# Mutating a nanobody against an SseB family protein: what each interface position does

Target, SseB family protein from Methanobrevibacter: MICPRCDGNFRNNKPCDTCGITYEELIKSIRHDEMKKLFVKIGDMIEHHEDFTVEESLLAVELKNSSLLIPAKIVDGALGAMTVEDEKNRRFITLYTDIEEYENAKTGIEPLTNPFSEMVHLLDDRLEGFVINKDSVACEIPKNFLKKYFADDLRT

Starting nanobody, the first template, numbered sequentially along the chain: QVQLQESGGGLVQAGGSLRLSCAASGILVRDKILAWYRQTPGKQRERIAIILLDDSISYVDSVKGRFTISRDDAKNTMYLQMNSLIPEDTAVYYCNLKAVSDSLYIAFWGRGTQVTVSS

A model of the two together, with the target as the first chain:
Amino acid sequence: MICPRCDGNFRNNKPCDTCGITYEELIKSIRHDEMKKLFVKIGDMIEHHEDFTVEESLLAVELKNSSLLIPAKIVDGALGAMTVEDEKNRRFITLYTDIEEYENAKTGIEPLTNPFSEMVHLLDDRLEGFVINKDSVACEIPKNFLKKYFADDLRT
Amino acid sequence: QVQLQESGGGLVQAGGSLRLSCAASGILVRDKILAWYRQTPGKQRERIAIILLDDSISYVDSVKGRFTISRDDAKNTMYLQMNSLIPEDTAVYYCNLKAVSDSLYIAFWGRGTQVTVSS
Repeated sequence: MICPRCDGNFRNNKPCDTCGITYEELIKSIRHDEMKKLFVKIGDMIEHHEDFTVEESLLAVELKNSSLLIPAKIVDGALGAMTVEDEKNRRFITLYTDIEEYENAKTGIEPLTNPFSEMVHLLDDRLEGFVINKDSVACEIPKNFLKKYFADDLRT
Repeated sequence: QVQLQESGGGLVQAGGSLRLSCAASGILVRDKILAWYRQTPGKQRERIAIILLDDSISYVDSVKGRFTISRDDAKNTMYLQMNSLIPEDTAVYYCNLKAVSDSLYIAFWGRGTQVTVSS
């Protein structure tokens, strides 16, 4: 797996072969305070019927440059991600901005981290998108958002 | 600043009733997806009642016919009327409010209120 700090590699329980960070240290260092502020701000702007085009594009930029925490396991060489269903029975992959949010979710799965752009490749016809921080101020990112900002990463 | 505050929980005997309230500030209950969830220790939050944007309402089977979700736009409050309570209804109850746009959805939670049903 590629280290998001330095493009080195994590192999077998060893630290990154380039910068020396352990995987545990990397997981604990994942933090996206600006992204969380955008969730709150966008929610307020939706409430007041304000145009949030700028804030939406800022969120897309934050996502393009971010690695998030994902409750997932490797099964037969493929990443098997935890999902939840919304009110329309659409399935969303669950993601977290930091270890505090992840631990509050009590998934029972050790966290993994990947760049968000790479995780867009996990979506198939049965998945609608992602939900970030589902147990606090949650942001659901459906295919409409992804078609607008991550079209090259979508497969179908 | 968005805040949701539940009230009306407590201890009640089996067969009894409670009415939960969720007062919203910094956001209106009007034009939102509104839901009640409950959570027992060690489990994920379970959605038990929901009002959708078209005002349609649904319930999970375990509460259907006993629980009623409603809202009062003038008081900016949503409610859960719980009748014929059984010990299995013992949980922390959370209100949830989802603001919906064409591209993104943002959801907010209350702090929760404990409901305990004694046999």

Everything below, structures and binding outcomes alike, is estimated computationally from predicted interfaces; none of it has been measured.

## CDR2 and the middle of CDR3

The first mutant combines I50M in CDR2 with S103Y in CDR3. In the template, Ile50 packs against the target's Glu87, while Ser103 hydrogen-bonds to the target's helix residue Glu56. Predicted binding is much weaker, so the template stays as it is. Met50 still rests on Glu87, but Tyr103 swaps the hydrogen bond for packing against Glu56, Asn144 and Lys148, and the backbone hydrogen bond from the binder's Asp102 to Asn144 disappears. A likely reason is that Tyr is too bulky for this spot, though the two mutations are not separated.

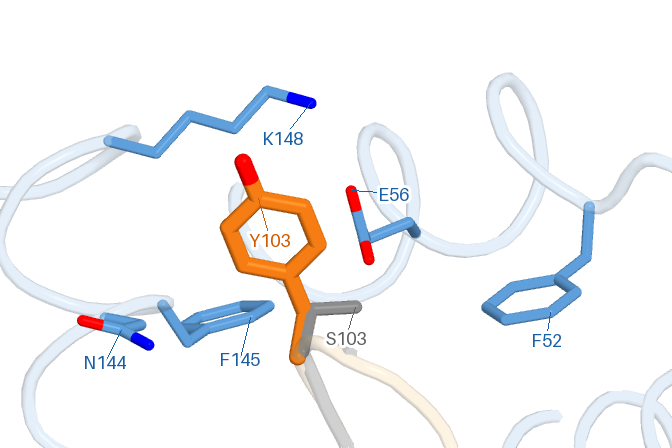
Close-up of S103Y, with the old side chain in gray, the new one in orange and the target's residues, including Glu56, Asn144 and Lys148, in blue. Dashes in these pictures mark polar contacts in a single prediction; the text counts only contacts that most of the models share.

The next mutant carries three mutations: L52F in CDR2, plus S103T and Y105R in CDR3. Leu52 packs on Glu87, and Ser103 holds its hydrogen bond to Glu56. Tyr105 hydrogen-bonds to the target's Arg90, packs on Glu140 and pairs with it backbone to backbone. This combination is expected to enhance affinity, and it becomes the new template. Phe52 still packs on Glu87. Thr103 keeps the hydrogen bond and adds packing on Glu56 and Phe145. Arg105 forms salt bridges with Asp86, Glu87 and Glu140, despite sitting near the like-charged Arg90. Placing a positive charge among three acids probably helps, but the trio arrived together, so the credit is shared for now.

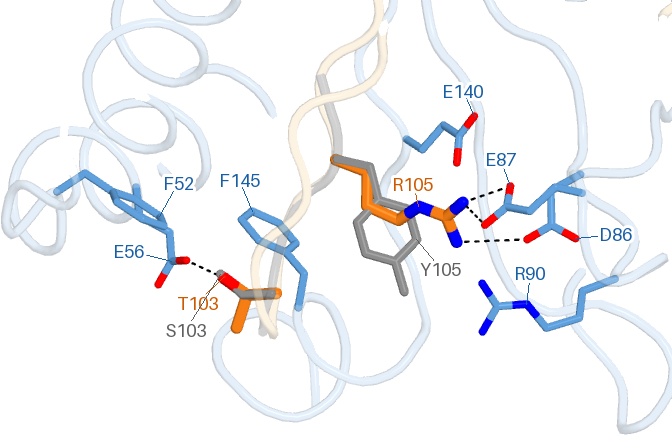
Close-up of Y105R and S103T, with target residues Glu56, Asp86, Glu87, Arg90, Glu140 and Phe145.

## The two ends of CDR3

A99V and S101G come next, both in the early part of CDR3. Ala99 packs on the target's Ile46, and Ser101 touches Ile46 and Phe52. Predicted binding is stronger again, and both mutations are carried forward. Val99 still packs on Ile46, now with a larger apolar side chain, while Gly101 only grazes it. The extra apolar surface at 99 may be what helps, but the pair is not split, and the loss of contact at 101 evidently does no net harm.

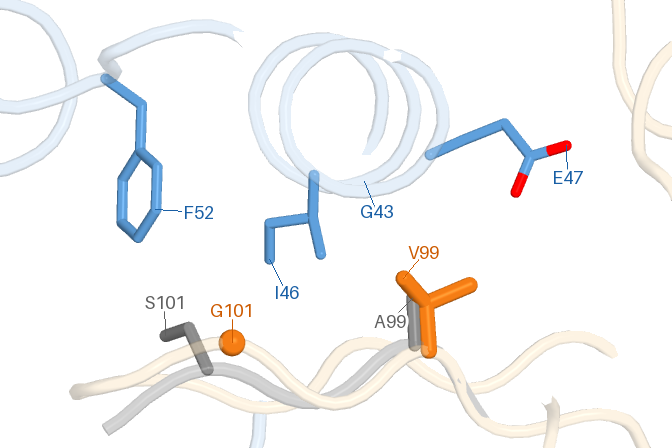
Close-up of A99V and S101G, with target residues Gly43, Ile46, Glu47 and Phe52.

At the other end of the loop, A107G is tried alone. Ala107 pairs backbone to backbone with the target's strand residue Ala138. The mutant is predicted to bind about as well as the template, which is kept. Gly107 makes the same backbone pairing, so the methyl group seems to matter little.

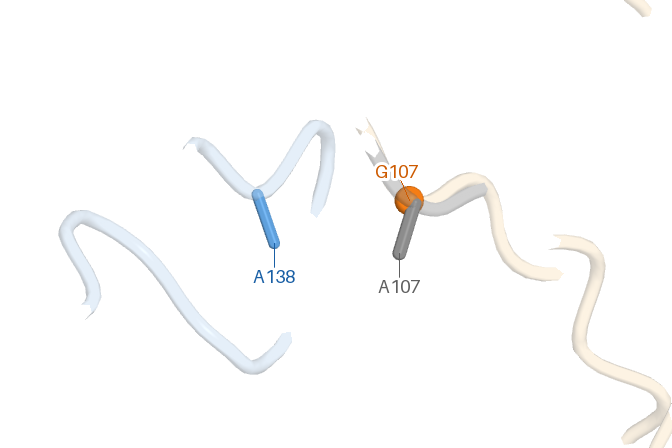
Close-up of A107G beside the target's Ala138.

## CDR1 and position 105

This mutant pairs L28T in CDR1 with R105Y in CDR3. Leu28 gives a backbone hydrogen bond to the target's Glu47; Arg105 holds the salt bridges to Asp86, Glu87 and Glu140. The double mutant is expected to reduce affinity severely, and the template stands. Thr28 keeps the backbone bond and adds another hydrogen bond to Glu47. Tyr105 returns to hydrogen-bonding with Arg90 but has no charge to offer the acids. Contacts from Asp102 and Leu104 also drop away. The lost charge is the natural suspect, though this mutant alone cannot prove it.

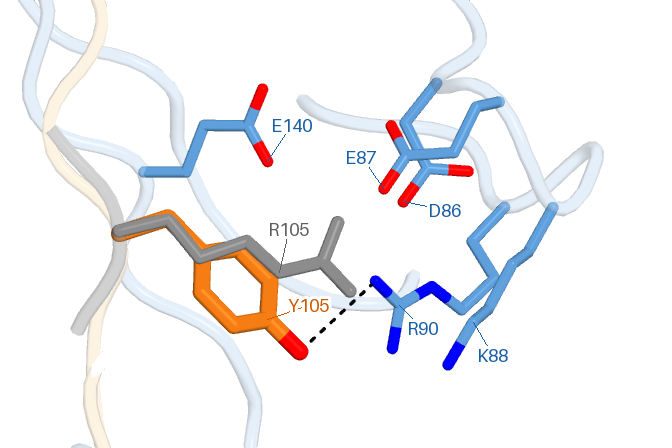
Close-up of R105Y, with target residues Asp86, Glu87, Lys88, Arg90 and Glu140.

## The apolar pocket

G101I and I106L are tested together. Gly101 barely meets Ile46, whereas Ile106 is buried against Phe39, Ile42, Gly43 and Cys139 of the target. Affinity is predicted to fall sharply, so neither mutation is kept. Ile101 does gain packing on Ile46 and Phe52, but Leu106 no longer reaches Gly43, and elsewhere the binder's Arg45 loses its salt bridge to Asp135. More apolar contact at 101 evidently does not make up for the rest; perhaps the differently branched Leu106 fits the pocket less well.

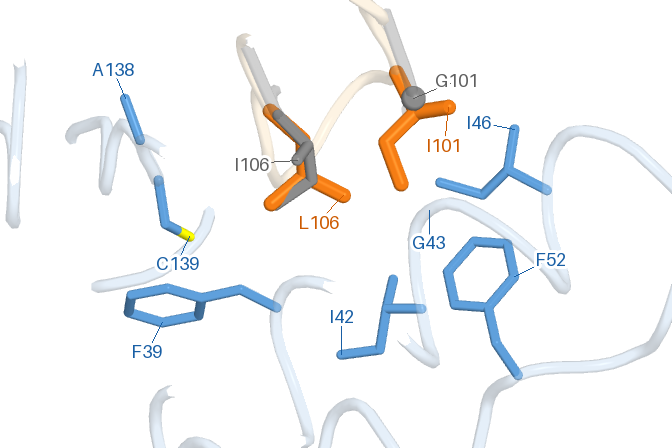
Close-up of I106L and G101I, with target residues Phe39, Ile42, Gly43, Ile46, Phe52, Ala138 and Cys139.

Next come F52Y in CDR2 and L104F in CDR3. Phe52 packs on Glu87, and Leu104 fills an apolar site made by Ile42, Leu59, Ile141 and Phe145. Predicted affinity is essentially unchanged, and the template is retained. Tyr52 keeps the contact with Glu87. Phe104 covers the old site and also reaches Phe52, Glu56 and Pro142 of the target, while hydrogen bonds from Gln44 and Asp102 vanish. These gains and losses may roughly cancel.

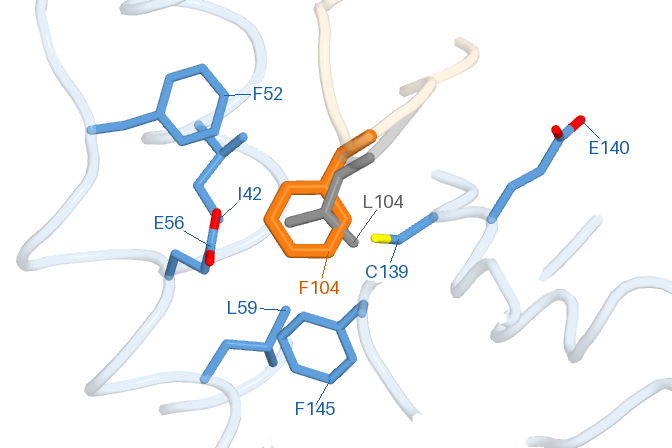
Close-up of L104F, with target residues Ile42, Phe52, Glu56, Leu59, Cys139, Glu140 and Phe145.

## CDR2 beside Glu87

F52R changes position 52 by itself. Phe52 has only packing against the acidic Glu87. The mutant is predicted to bind more strongly, and Arg52 enters the template. It still packs on Glu87 and now hydrogen-bonds to that residue's backbone. A polar, positively charged side chain plausibly suits an acidic neighbor better than an aromatic ring does.

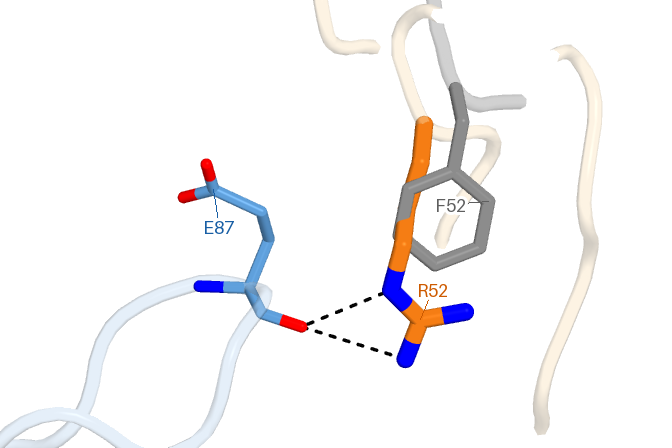
Close-up of F52R beside the target's Glu87.

## Position 105 by itself

Here R105Y is the only mutation, made on the updated template. Arg105 bridges Asp86, Glu87 and Glu140, with Lys88 and Arg90 close by. Predicted binding is far weaker, and Arg105 stays. Tyr105 keeps the backbone pairing with Glu140 and regains the hydrogen bond to Arg90, but the salt bridges are gone, as are Asp102's bond to Asn144 and some of Leu104's packing. With nothing else changed, the drop belongs to this substitution, most likely through the missing positive charge.

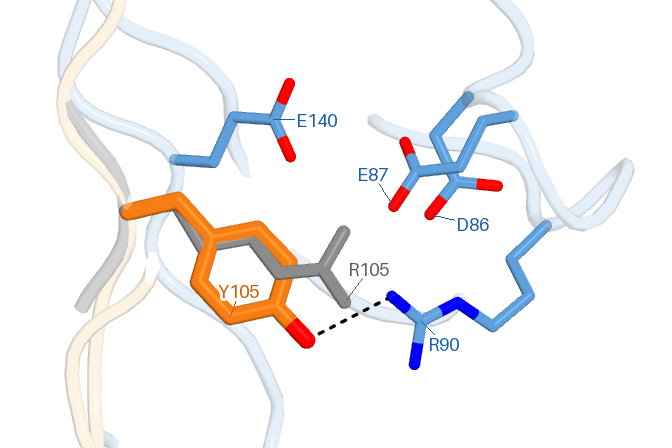
Close-up of R105Y, with target residues Asp86, Glu87, Arg90 and Glu140.

## Position 102, the pocket and CDR1

D102S replaces an acid in CDR3 with a small polar residue. Asp102 contacts the target's Asn144 through a backbone hydrogen bond. No real change in affinity is expected, and the template is kept. Ser102 makes the same bond, which fits a contact that does not depend on the side chain.

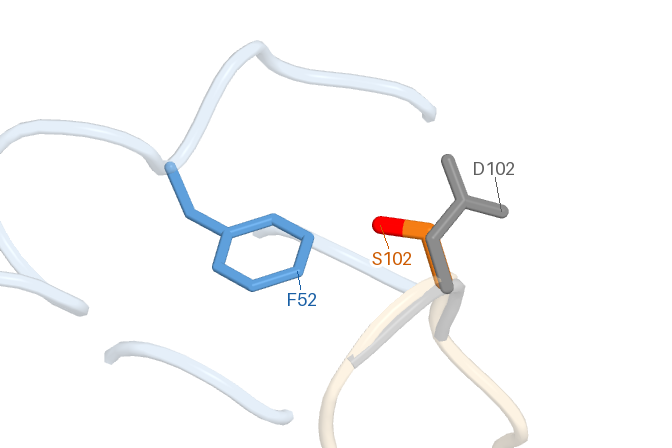
Close-up of D102S, with the target's Phe52.

A triple mutant then joins L28I in CDR1 to R105T and I106D in CDR3. Leu28 bonds to Glu47 through its backbone, Arg105 bridges the three acids, and Ile106 sits in its apolar pocket. Predicted binding is much weaker, and the template survives. The model gives no trustworthy placement for the mutant, so there are no new contacts to read. A charged Asp in an apolar pocket and a lost Arg both look unfavorable, but their shares cannot be separated.

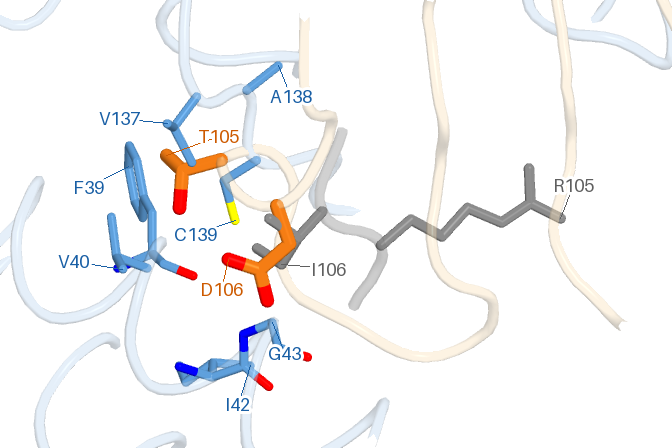
R105T and I106D laid onto the earlier design's pose, with target residues Phe39, Val40, Ile42, Gly43, Val137, Ala138 and Cys139.

L104Q is a single mutation. Leu104 packs among Ile42, Leu59, Ile141 and Phe145. The swap is expected to reduce affinity drastically, and Leu104 remains. Again the binding pose cannot be modelled reliably; the probable cause is a polar side chain in an apolar site.

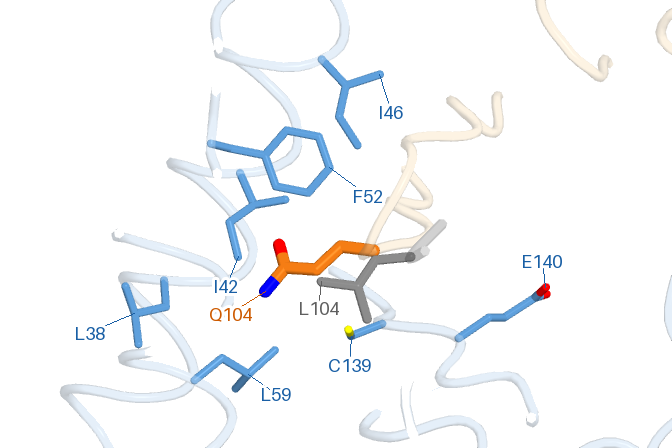
L104Q laid onto the earlier design's pose, with target residues Leu38, Ile42, Ile46, Phe52, Leu59, Cys139 and Glu140.

## Larger side chains along CDR3

V100Y and A107H are combined. Val100 hardly meets Ile46, and Ala107 contributes its backbone pairing with Ala138. The prediction is much weaker binding, and the template holds. Tyr100 still hardly meets Ile46. His107 keeps the pairing and even gains packing and a hydrogen bond at Glu140, yet contacts from Arg47, Arg52 and Lys98 are lost. The contacts do not clearly explain so large a drop.

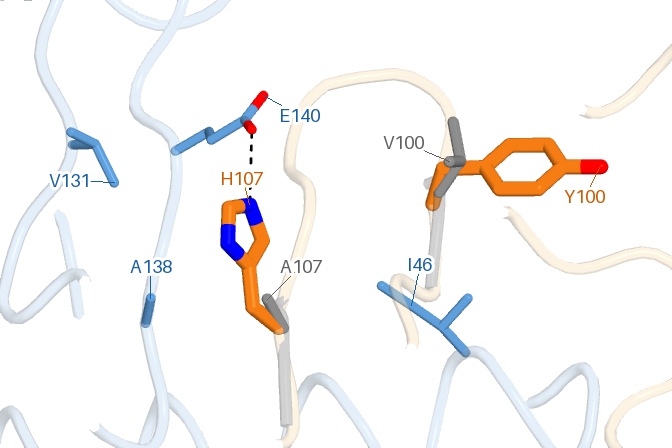
Close-up of A107H and V100Y, with target residues Ile46, Val131, Ala138 and Glu140.

V99F and T103M follow. Val99 packs on Ile46; Thr103 hydrogen-bonds to Glu56 and packs on Glu56 and Phe145. Affinity is again predicted to drop steeply, and both template residues stay. Phe99 spreads over Gly43, Ile46 and Glu47, and Met103 reaches Asn144 and Lys148, but the hydrogen bond to Glu56 is gone. Losing that polar contact may contribute, alongside the added bulk.

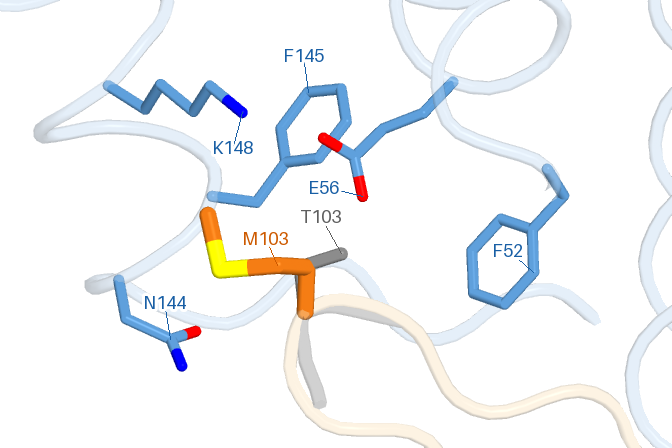
Close-up of T103M, with target residues Phe52, Glu56, Asn144, Phe145 and Lys148.

## The pocket and position 102 once more

L104D and I106L both alter the apolar heart of CDR3, where Leu104 meets Ile42, Leu59, Ile141 and Phe145, and Ile106 meets Phe39, Ile42, Gly43 and Cys139. Predicted binding is far weaker, leaving the template untouched. No dependable pose emerges. Asp104 would put a charge among apolar residues, which is the likelier problem, though I106L may add to it.

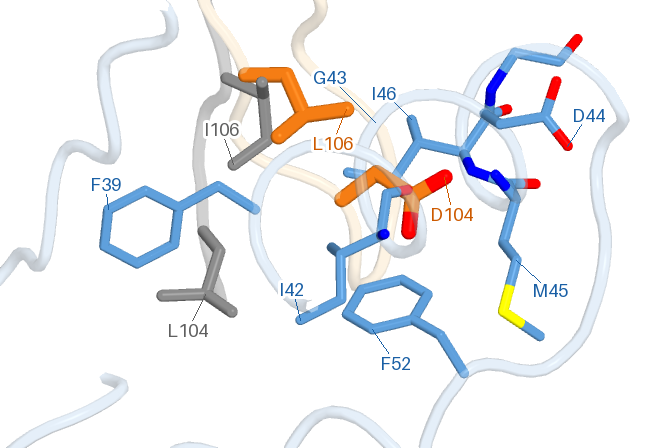
L104D and I106L laid onto the earlier design's pose, with target residues including Phe39, Ile42, Gly43, Ile46 and Leu59's neighbor Phe52.

Finally, D102E lengthens the acid at 102, whose backbone bonds to Asn144. Predicted affinity stays level, and the template is not replaced. Glu102 preserves the backbone bond, consistent with a side chain that matters little here.

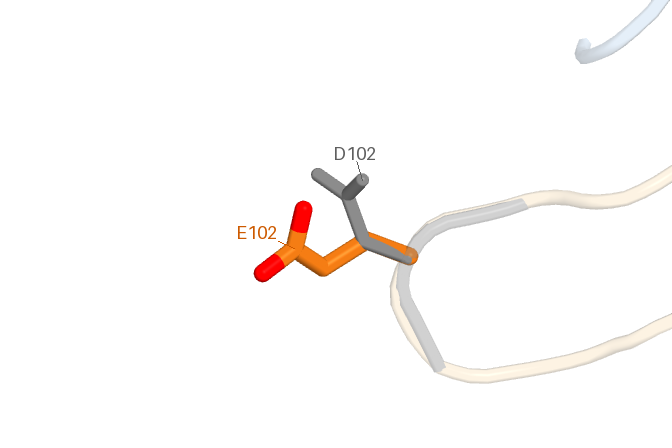
Close-up of D102E, where no target residue is close enough to be drawn.

## What this target wants from a binder

The best design overall is the template that gained F52R. It differs from the starting nanobody by L52R, A99V, S101G, S103T and Y105R, and its predicted binding is far stronger.

Final nanobody: QVQLQESGGGLVQAGGSLRLSCAASGILVRDKILAWYRQTPGKQRERIAIIRLDDSISYVDSVKGRFTISRDDAKNTMYLQMNSLIPEDTAVYYCNLKVVGDTLRIAFWGRGTQVTVSS

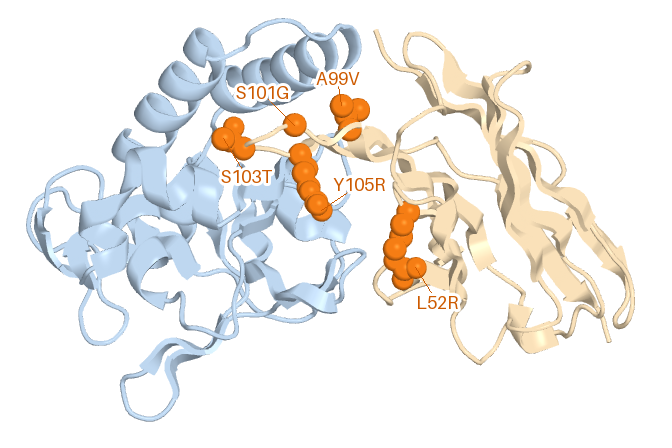
The whole final complex, target in pale blue and binder in pale orange, with the side chains that differ from the start as orange spheres.

The predictions favor positive charge facing the target's acidic patch of Asp86, Glu87 and Glu140. Arg105 has the clearest support, since changing it to Tyr alone costs a great deal; Arg52 beside Glu87 is a plainer gain over Phe.

The second requirement is an apolar residue at 104, against Ile42, Leu59, Ile141 and Phe145. Leu serves well, Phe seems tolerated, and Gln is strongly disfavored. Ile106 looks worth keeping in the neighboring pocket, although its replacements were only tested alongside other mutations.

At 103, a small side chain that can hydrogen-bond to Glu56 is favored; Tyr and Met appear only in much weaker combinations. Val99 with Gly101 works as a pair, while Phe99 and Ile101 each feature in losing pairs, so bulk there is a risk rather than a proven fault. Positions 102 and 107 mostly offer their backbones: Asp, Ser and Glu are interchangeable at 102, as are Ala and Gly at 107, with His107 doubtful. Above all, avoid polar residues in the apolar site and avoid giving up the positive charge at 105.